The target was a thioesterase domain-containing protein from Betaproteobacteria.

Target sequence: MNAMRLAQTLASNPFFQFAKLGTVNKNSEEHLRLGFDSFLKNHIGTLHAGALFTVAQADAHSNLVHALEQHNPGWKVATYTSQIFYERPAKGPVWVNTTAPTLDWEKRVAHTVSTLNSETDEPVAELHIEFRLTQGEL

Starting minibinder sequence: GPPIIKLVFNAAERRARATVSGDYDLDDAKYIYLALKPIDPIVADSDEPRTITVVIHDDGTIDIEDETDRRRYRFRLR

The predicted pose of the binder on its target:
Amino acid sequence: MNAMRLAQTLASNPFFQFAKLGTVNKNSEEHLRLGFDSFLKNHIGTLHAGALFTVAQADAHSNLVHALEQHNPGWKVATYTSQIFYERPAKGPVWVNTTAPTLDWEKRVAHTVSTLNSETDEPVAELHIEFRLTQGEL
Amino acid sequence: GPPIIKLVFNAAERRARATVSGDYDLDDAKYIYLALKPIDPIVADSDEPRTITVVIHDDGTIDIEDETDRRRYRFRLR
């Protein structure tokens, strides 16, 4: 994952600033990390489902925007639909991995898959997004 | 005004779905979390699974409906 993308995303994303998101290094790549602060926990002491969803979605969106800027300037996200499956409770910090976007220029859509992972690399949640793409004004 | 983000959480399926219209502004992400923080839709304390719908409108209002309890809330965070 591109370190410049993460630094730019952390600086520009109000949720990341609000939630005090950080990064972690996994396999020589930086990833977004959601800490285990009491502010982020639900009533049973695990990370809130809404926080997990929002972090994964922000990472996926940033990953796609970065890919478009690098390879297809002038193209933007128009709308998207997402679905997240919560596989196990998050009883500690999590880190996010998002796949490289799959682009279908005939249909003008992109697809990403993100995983939220525990510190022991167990899957916590999996997010799938389909983005509709449009050409912005140049 | 019209909705710009609609989120549906379903505890029984351990899933959430979202539809976002237009440009996604991540400022709204913190309002989603703040609106949901008192109630984690995936962790239910009752015998009945929760379905919670969150709608964010372009004027900054947020509607929350807990279909299980038939409760509705409306907030303006700006």

All structures and outcomes described here were computational predictions, evaluated at the binding interface rather than measured.

The first candidate mutated the starting binder from R to F at position 15 and Y to R at position 33. Its modelled interaction was far weaker. Binder R15 had rested on target F85, and Y33 against target F15, L40, H48, G50 and A51. A charge may have suited that largely nonpolar patch poorly, but the candidate could not be placed reliably, and neither mutation was isolated.

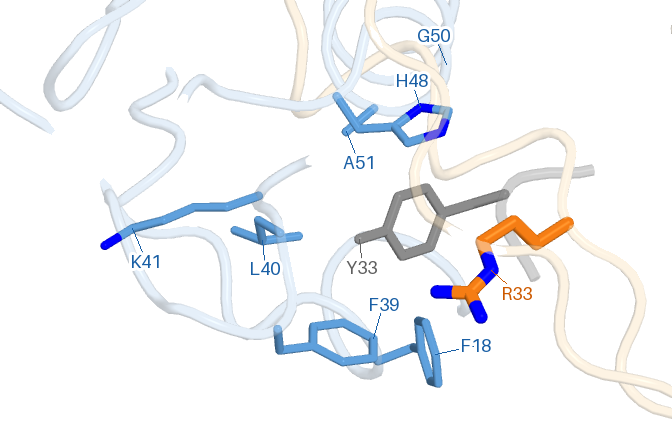
Y to R at position 33, overlaid on the template's pose, with the old side chain gray, the new one orange and target residues including L40 and H48 blue. These views use one predicted model apiece and draw its polar contacts as dashes; the text counts only contacts that most of the models share.

Mutating Y to Q at position 24, K to G at position 30 and K to A at position 37 weakened the modelled interaction. Binder Y24 had contacted target Y80, K30 had met target F15, and K37 had grazed target F39 and H48. The new arrangement was uncertain; lost aromatic packing or a helix loosened by glycine could have contributed.

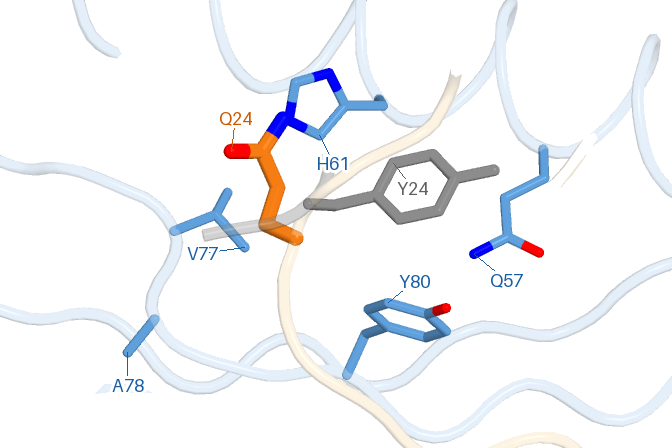
Y to Q at position 24, near target Q57, H61 and Y80.

With F to H at position 9 and V to T at position 20, the modelled interaction became much weaker. Binder V20 had touched target Y80, whereas F9 had no consistent partner on the target. No dependable pose emerged, and the added polarity might have disturbed either the interface or the binder's own core.

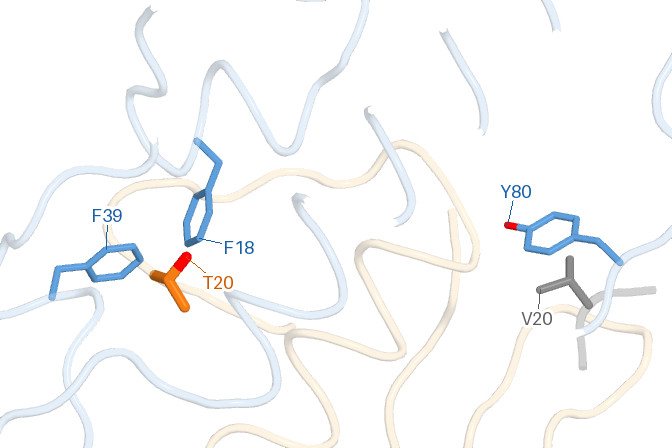
V to T at position 20, overlaid on the template's pose, with target F18, F39 and Y80.

Pairing F to Y at position 9 with I to T at position 42 greatly weakened the modelled interaction. Of the two original residues, only I42 had steadily engaged the target, at Y86. Threonine offers an aromatic ring less nonpolar surface, a possible cause, although the new contacts were unresolved.

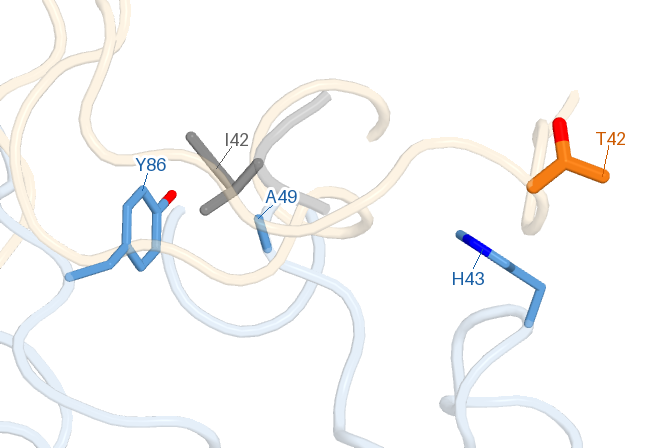
I to T at position 42, overlaid on the template's pose, with target H43, A49 and Y86.

The next candidate carried A to S at position 16, A to G at position 29 and L to I at position 36. A far weaker modelled interaction resulted, with no trustworthy placement. Both alanines had only brushed the target, while L36 had lain against target G50. Glycine and isoleucine favor helices less than the residues they replaced, so the binder's helix may have suffered.

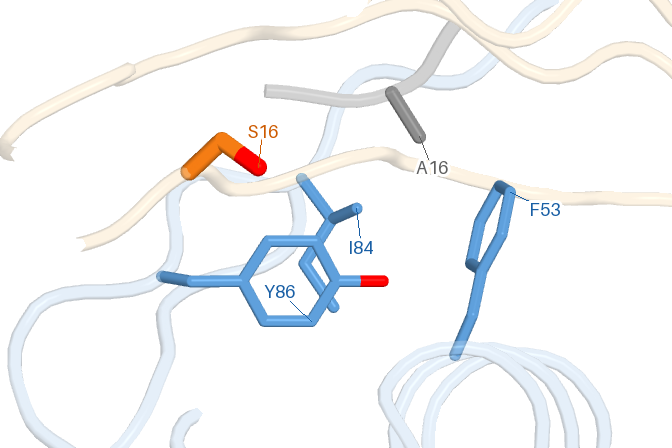
A to S at position 16, overlaid on the template's pose, with target F53, I84 and Y86.

Together, L to M at position 7, L to F at position 34 and P to R at position 41 made the modelled interaction far stronger. None of the old residues had made a steady target contact. Now F34 met target F15 and F18, R41 lay against target H43, and M7 grazed target Y86. Aromatic packing and removal of a helical proline were both plausible contributors. This candidate replaced the starting design as the template.

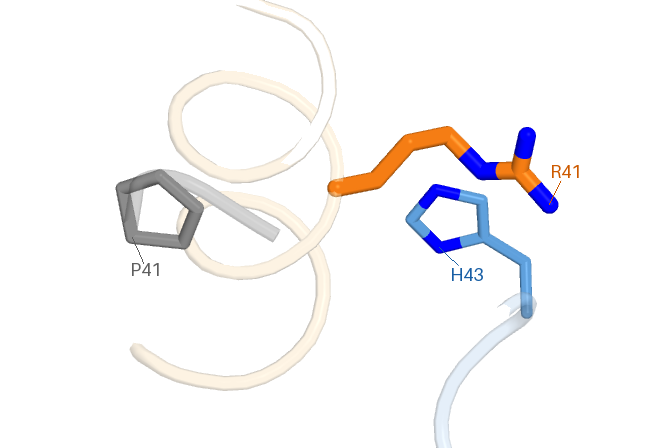
P to R at position 41, beside target H43, with the old binder overlaid on the new pose.

Introducing A to F at position 18, D to E at position 27 and D to H at position 40 left the modelled interaction much weaker. Binder A18 had shared a backbone hydrogen bond with target I84, D27 had skimmed target N13, and D40 had hydrogen-bonded to target N42. A bulky ring might have obstructed the strand pairing, but the pose was too uncertain to tell.

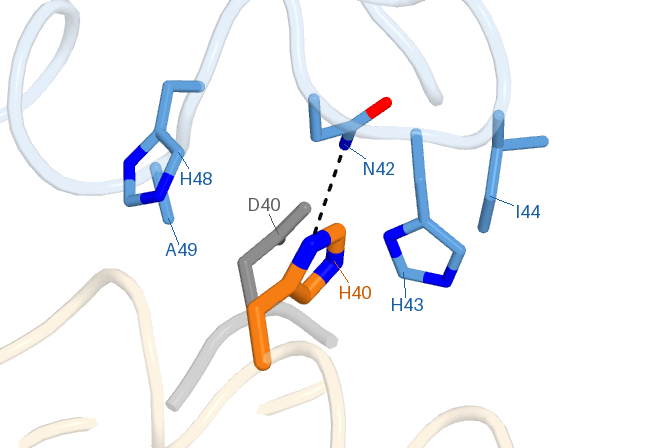
D to H at position 40, near target N42, H48 and A49.

On its own, G to K at position 22 sharply weakened the modelled interaction. This loop glycine had formed a backbone hydrogen bond with target Y80, and the mutant had no reliable placement. The loop probably needed glycine's small size or conformational freedom.

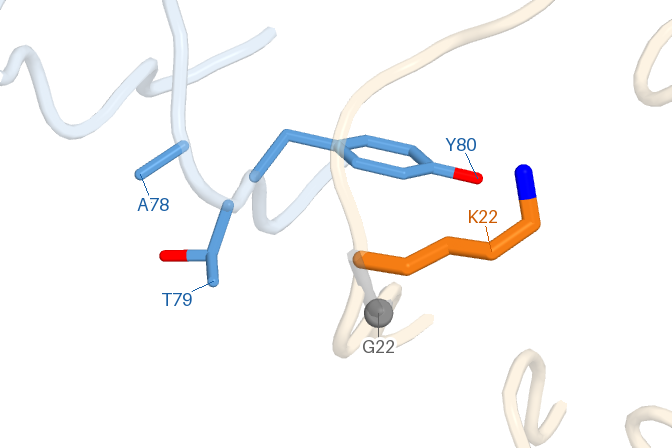
G to K at position 22, overlaid on the template's pose, with target A78, T79 and Y80.

After Y to N at position 33 and R to T at position 41, the modelled interaction was far weaker. Binder Y33 had covered the patch around target G50 and hydrogen-bonded to target H48, while R41 had contacted target H43. The new contacts could not be established, but two residues of low helix propensity may have unsettled the helix.

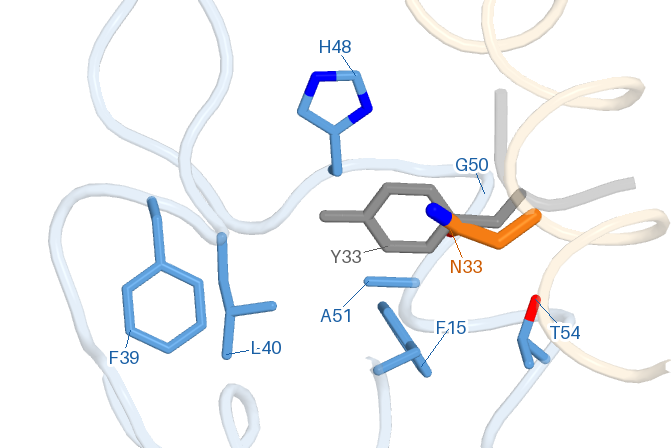
Y to N at position 33, near target F15, H48 and G50.

Combining P to I at position 3 with A to L at position 29 strengthened the modelled interaction. Position 3 lost a faint contact with target Y80, while L29 packed against target F16 and Q57, which alanine had scarcely reached. Elsewhere, binder D23 gained a salt bridge to target R132 and Y24 reached target F53, although L26 left target Q57. The benefit could have come from either mutation, and both entered the template.

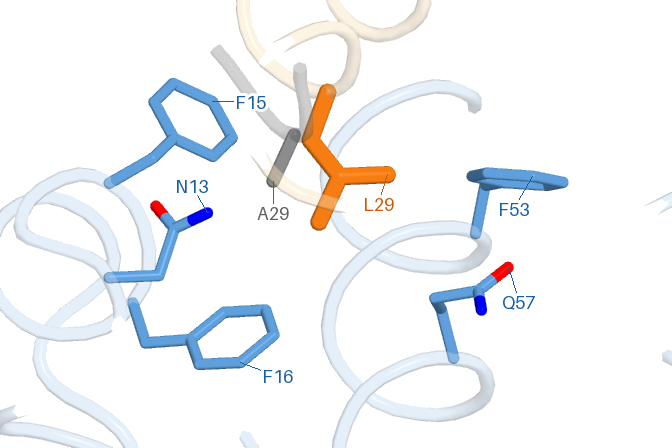
A to L at position 29, near target F16, F53 and Q57.

A candidate with D to K at position 25 and Y to A at position 33 left the modelled interaction about the same. Binder K25 met target T79, where aspartate had only skimmed target A78 and Y80. A33 kept contact with target F15 and G50 but lost H48 and A51. The ring appeared dispensable, unless other contacts compensated. The template was retained.

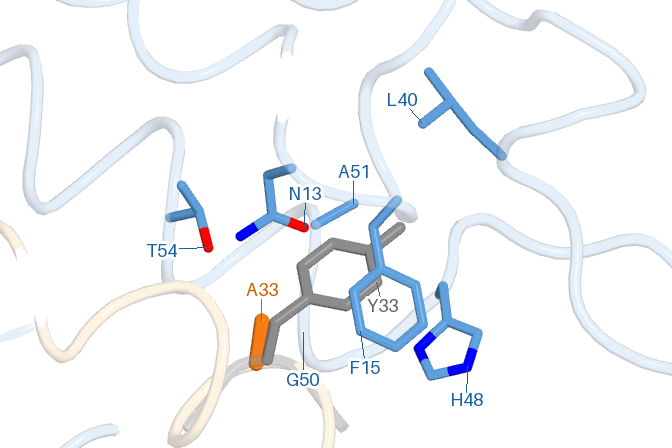
Y to A at position 33, near target F15, H48 and G50.

Alone, Y to T at position 33 made little difference to the modelled interaction. Threonine also kept target F15 and G50, and its hydroxyl could reach target T54, to which it formed a hydrogen bond that perhaps offset the lost ring contacts. The template kept Y33.

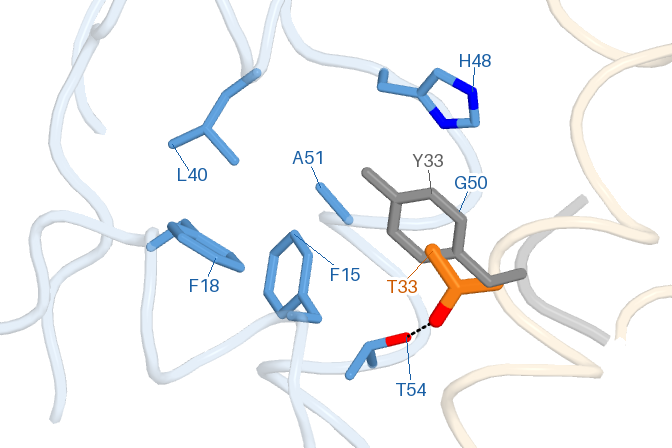
Y to T at position 33, near target F15, G50 and T54.

With A to G at position 16 and D to F at position 40, the modelled interaction was essentially unchanged. Glycine preserved the backbone hydrogen bond to target Y86. F40 lost aspartate's hydrogen bonds to target N42 and A49, only brushing N42 and H43. New packing, including binder F9 on target Y86, may have compensated. Neither mutation was kept.

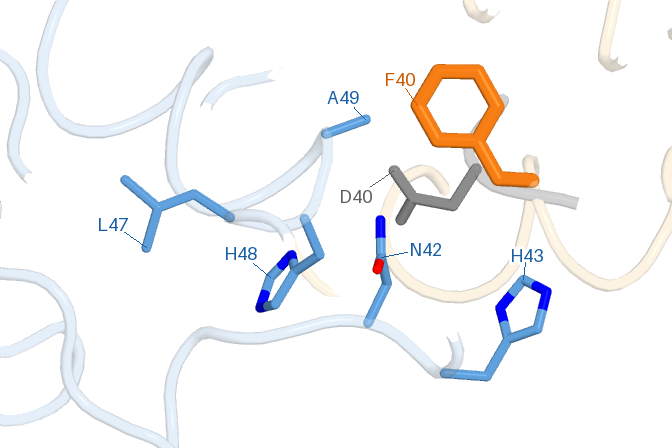
D to F at position 40, near target N42, H43 and A49.

Mutating V to A at position 54 gave a stronger modelled interaction. Neither residue, on the binder's third strand, steadily touched the target, so the effect was presumably indirect. Binder M7, T19 and F34 gained packing against target Y86, Q83 and F18, respectively, while T19 lost a hydrogen bond and I39 lost contacts with target A49 and Y86. This candidate became the template.

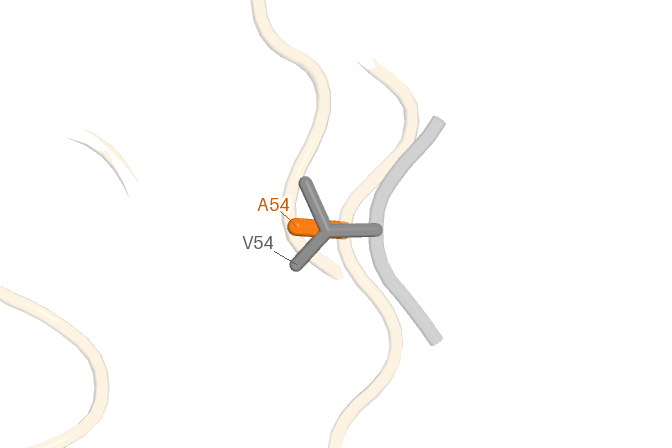
V to A at position 54, with no target residue close enough to be drawn.

Reverting L to A at position 29 had no clear effect on the modelled interaction. Packing against target F16 and Q57 faded to light contact, and binder Y24 lost target F53 and Q57. Binder L26 instead engaged target Q57 and hydrogen-bonded to target Y80, suggesting that neighbors could make up for the smaller side chain. L29 stayed in the template.

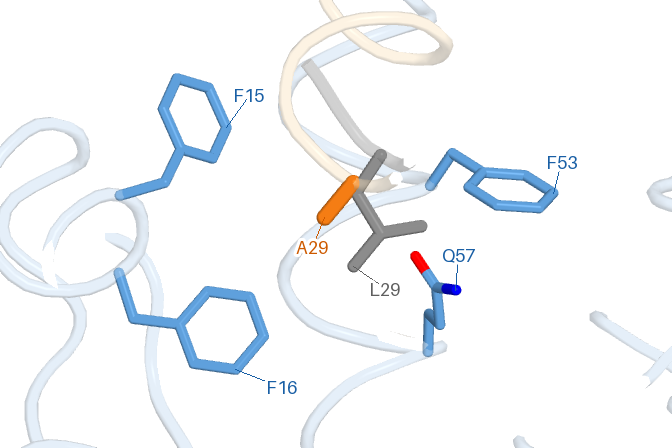
L to A at position 29, near target F16, F53 and Q57.

Another candidate combined R to M at position 15, D to I at position 23 and L to R at position 36. The modelled interaction weakened greatly. Binder M15 traded a salt bridge with target E87 for packing on target Q83 and F85. I23 lost the salt bridge to target R132 and the hydrogen bond to target T81. R36 retained target G50 but lost A49 and F53. Both the missing charge pairs and a charge on a nonpolar patch were plausible causes.

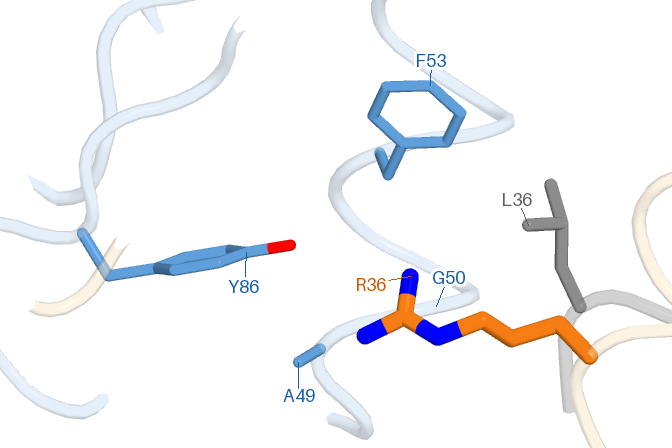
L to R at position 36, near target A49, G50 and F53, with the old binder overlaid on the new pose.

Mutating L to H at position 26 and Y to H at position 33 produced a weaker modelled interaction. Binder H26 kept target H61 but exchanged Y80 for F16 and a hydrogen bond to N13. Binder H33 lost target F18 and H48 while bonding to the backbone of target G50. The new polar contacts apparently did not repay the lost packing.

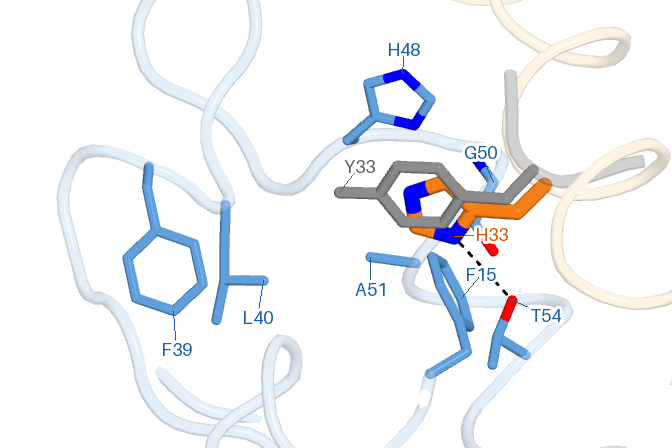
Y to H at position 33, near target F15, G50 and A51.

With A to F at position 16, the modelled interaction became weaker. Both residues packed against target Y86 and shared a backbone hydrogen bond with it. However, binder M7 lost its contact with that tyrosine, and Y33 its hydrogen bond to target H48, suggesting that the larger side chain crowded the interface.

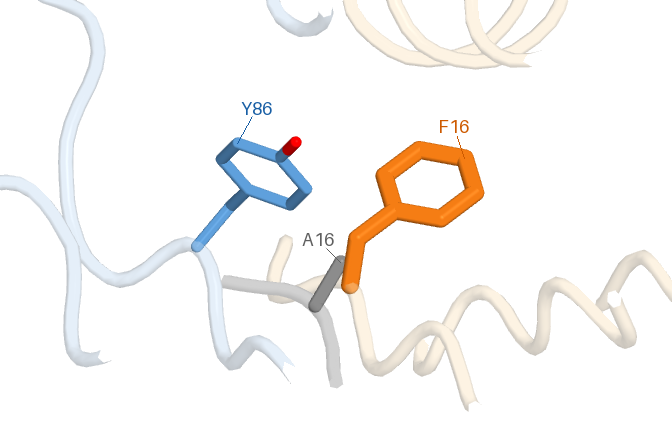
A to F at position 16, beside target Y86.

The best design carried I3, M7, L29, F34, R41 and A54, and its modelled interaction was far stronger than that of the starting binder.

Its sequence was: GPIIIKMVFNAAERRARATVSGDYDLDDLKYIYFALKPIDRIVADSDEPRTITAVIHDDGTIDIEDETDRRRYRFRLR

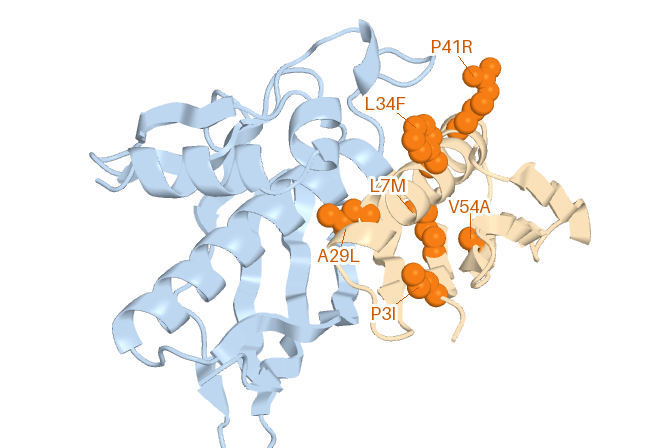
The whole final complex, with the target pale blue, the binder pale orange and side chains differing from the start as orange spheres.

Overall, the predictions favored a binder that paired its backbone with the target strand from Y80 to Y86, through positions 16, 18, 20 and 24, with a small residue at 16 and glycine at 22. Binder R15 and D23 flanked this pairing with salt bridges to target E87 and R132, while Y24 packed among target F53, Q57 and Y80. Along the helix, the favored design placed nonpolar L26, F34 and L36 against target Y80, F18 and F53, respectively, and R41 against target H43, although these were mutated only in combinations. Away from the interface, alanine was preferred to valine at position 54.

Binder position 29 tolerated alanine, and position 33 threonine, despite the contacts lost. The predictions disfavored phenylalanine at 16 and lysine at 22 and, less certainly, combinations that put arginine at 33 or 36, removed both salt bridges, or made the nonpolar contacts at 20, 26 or 42 more polar.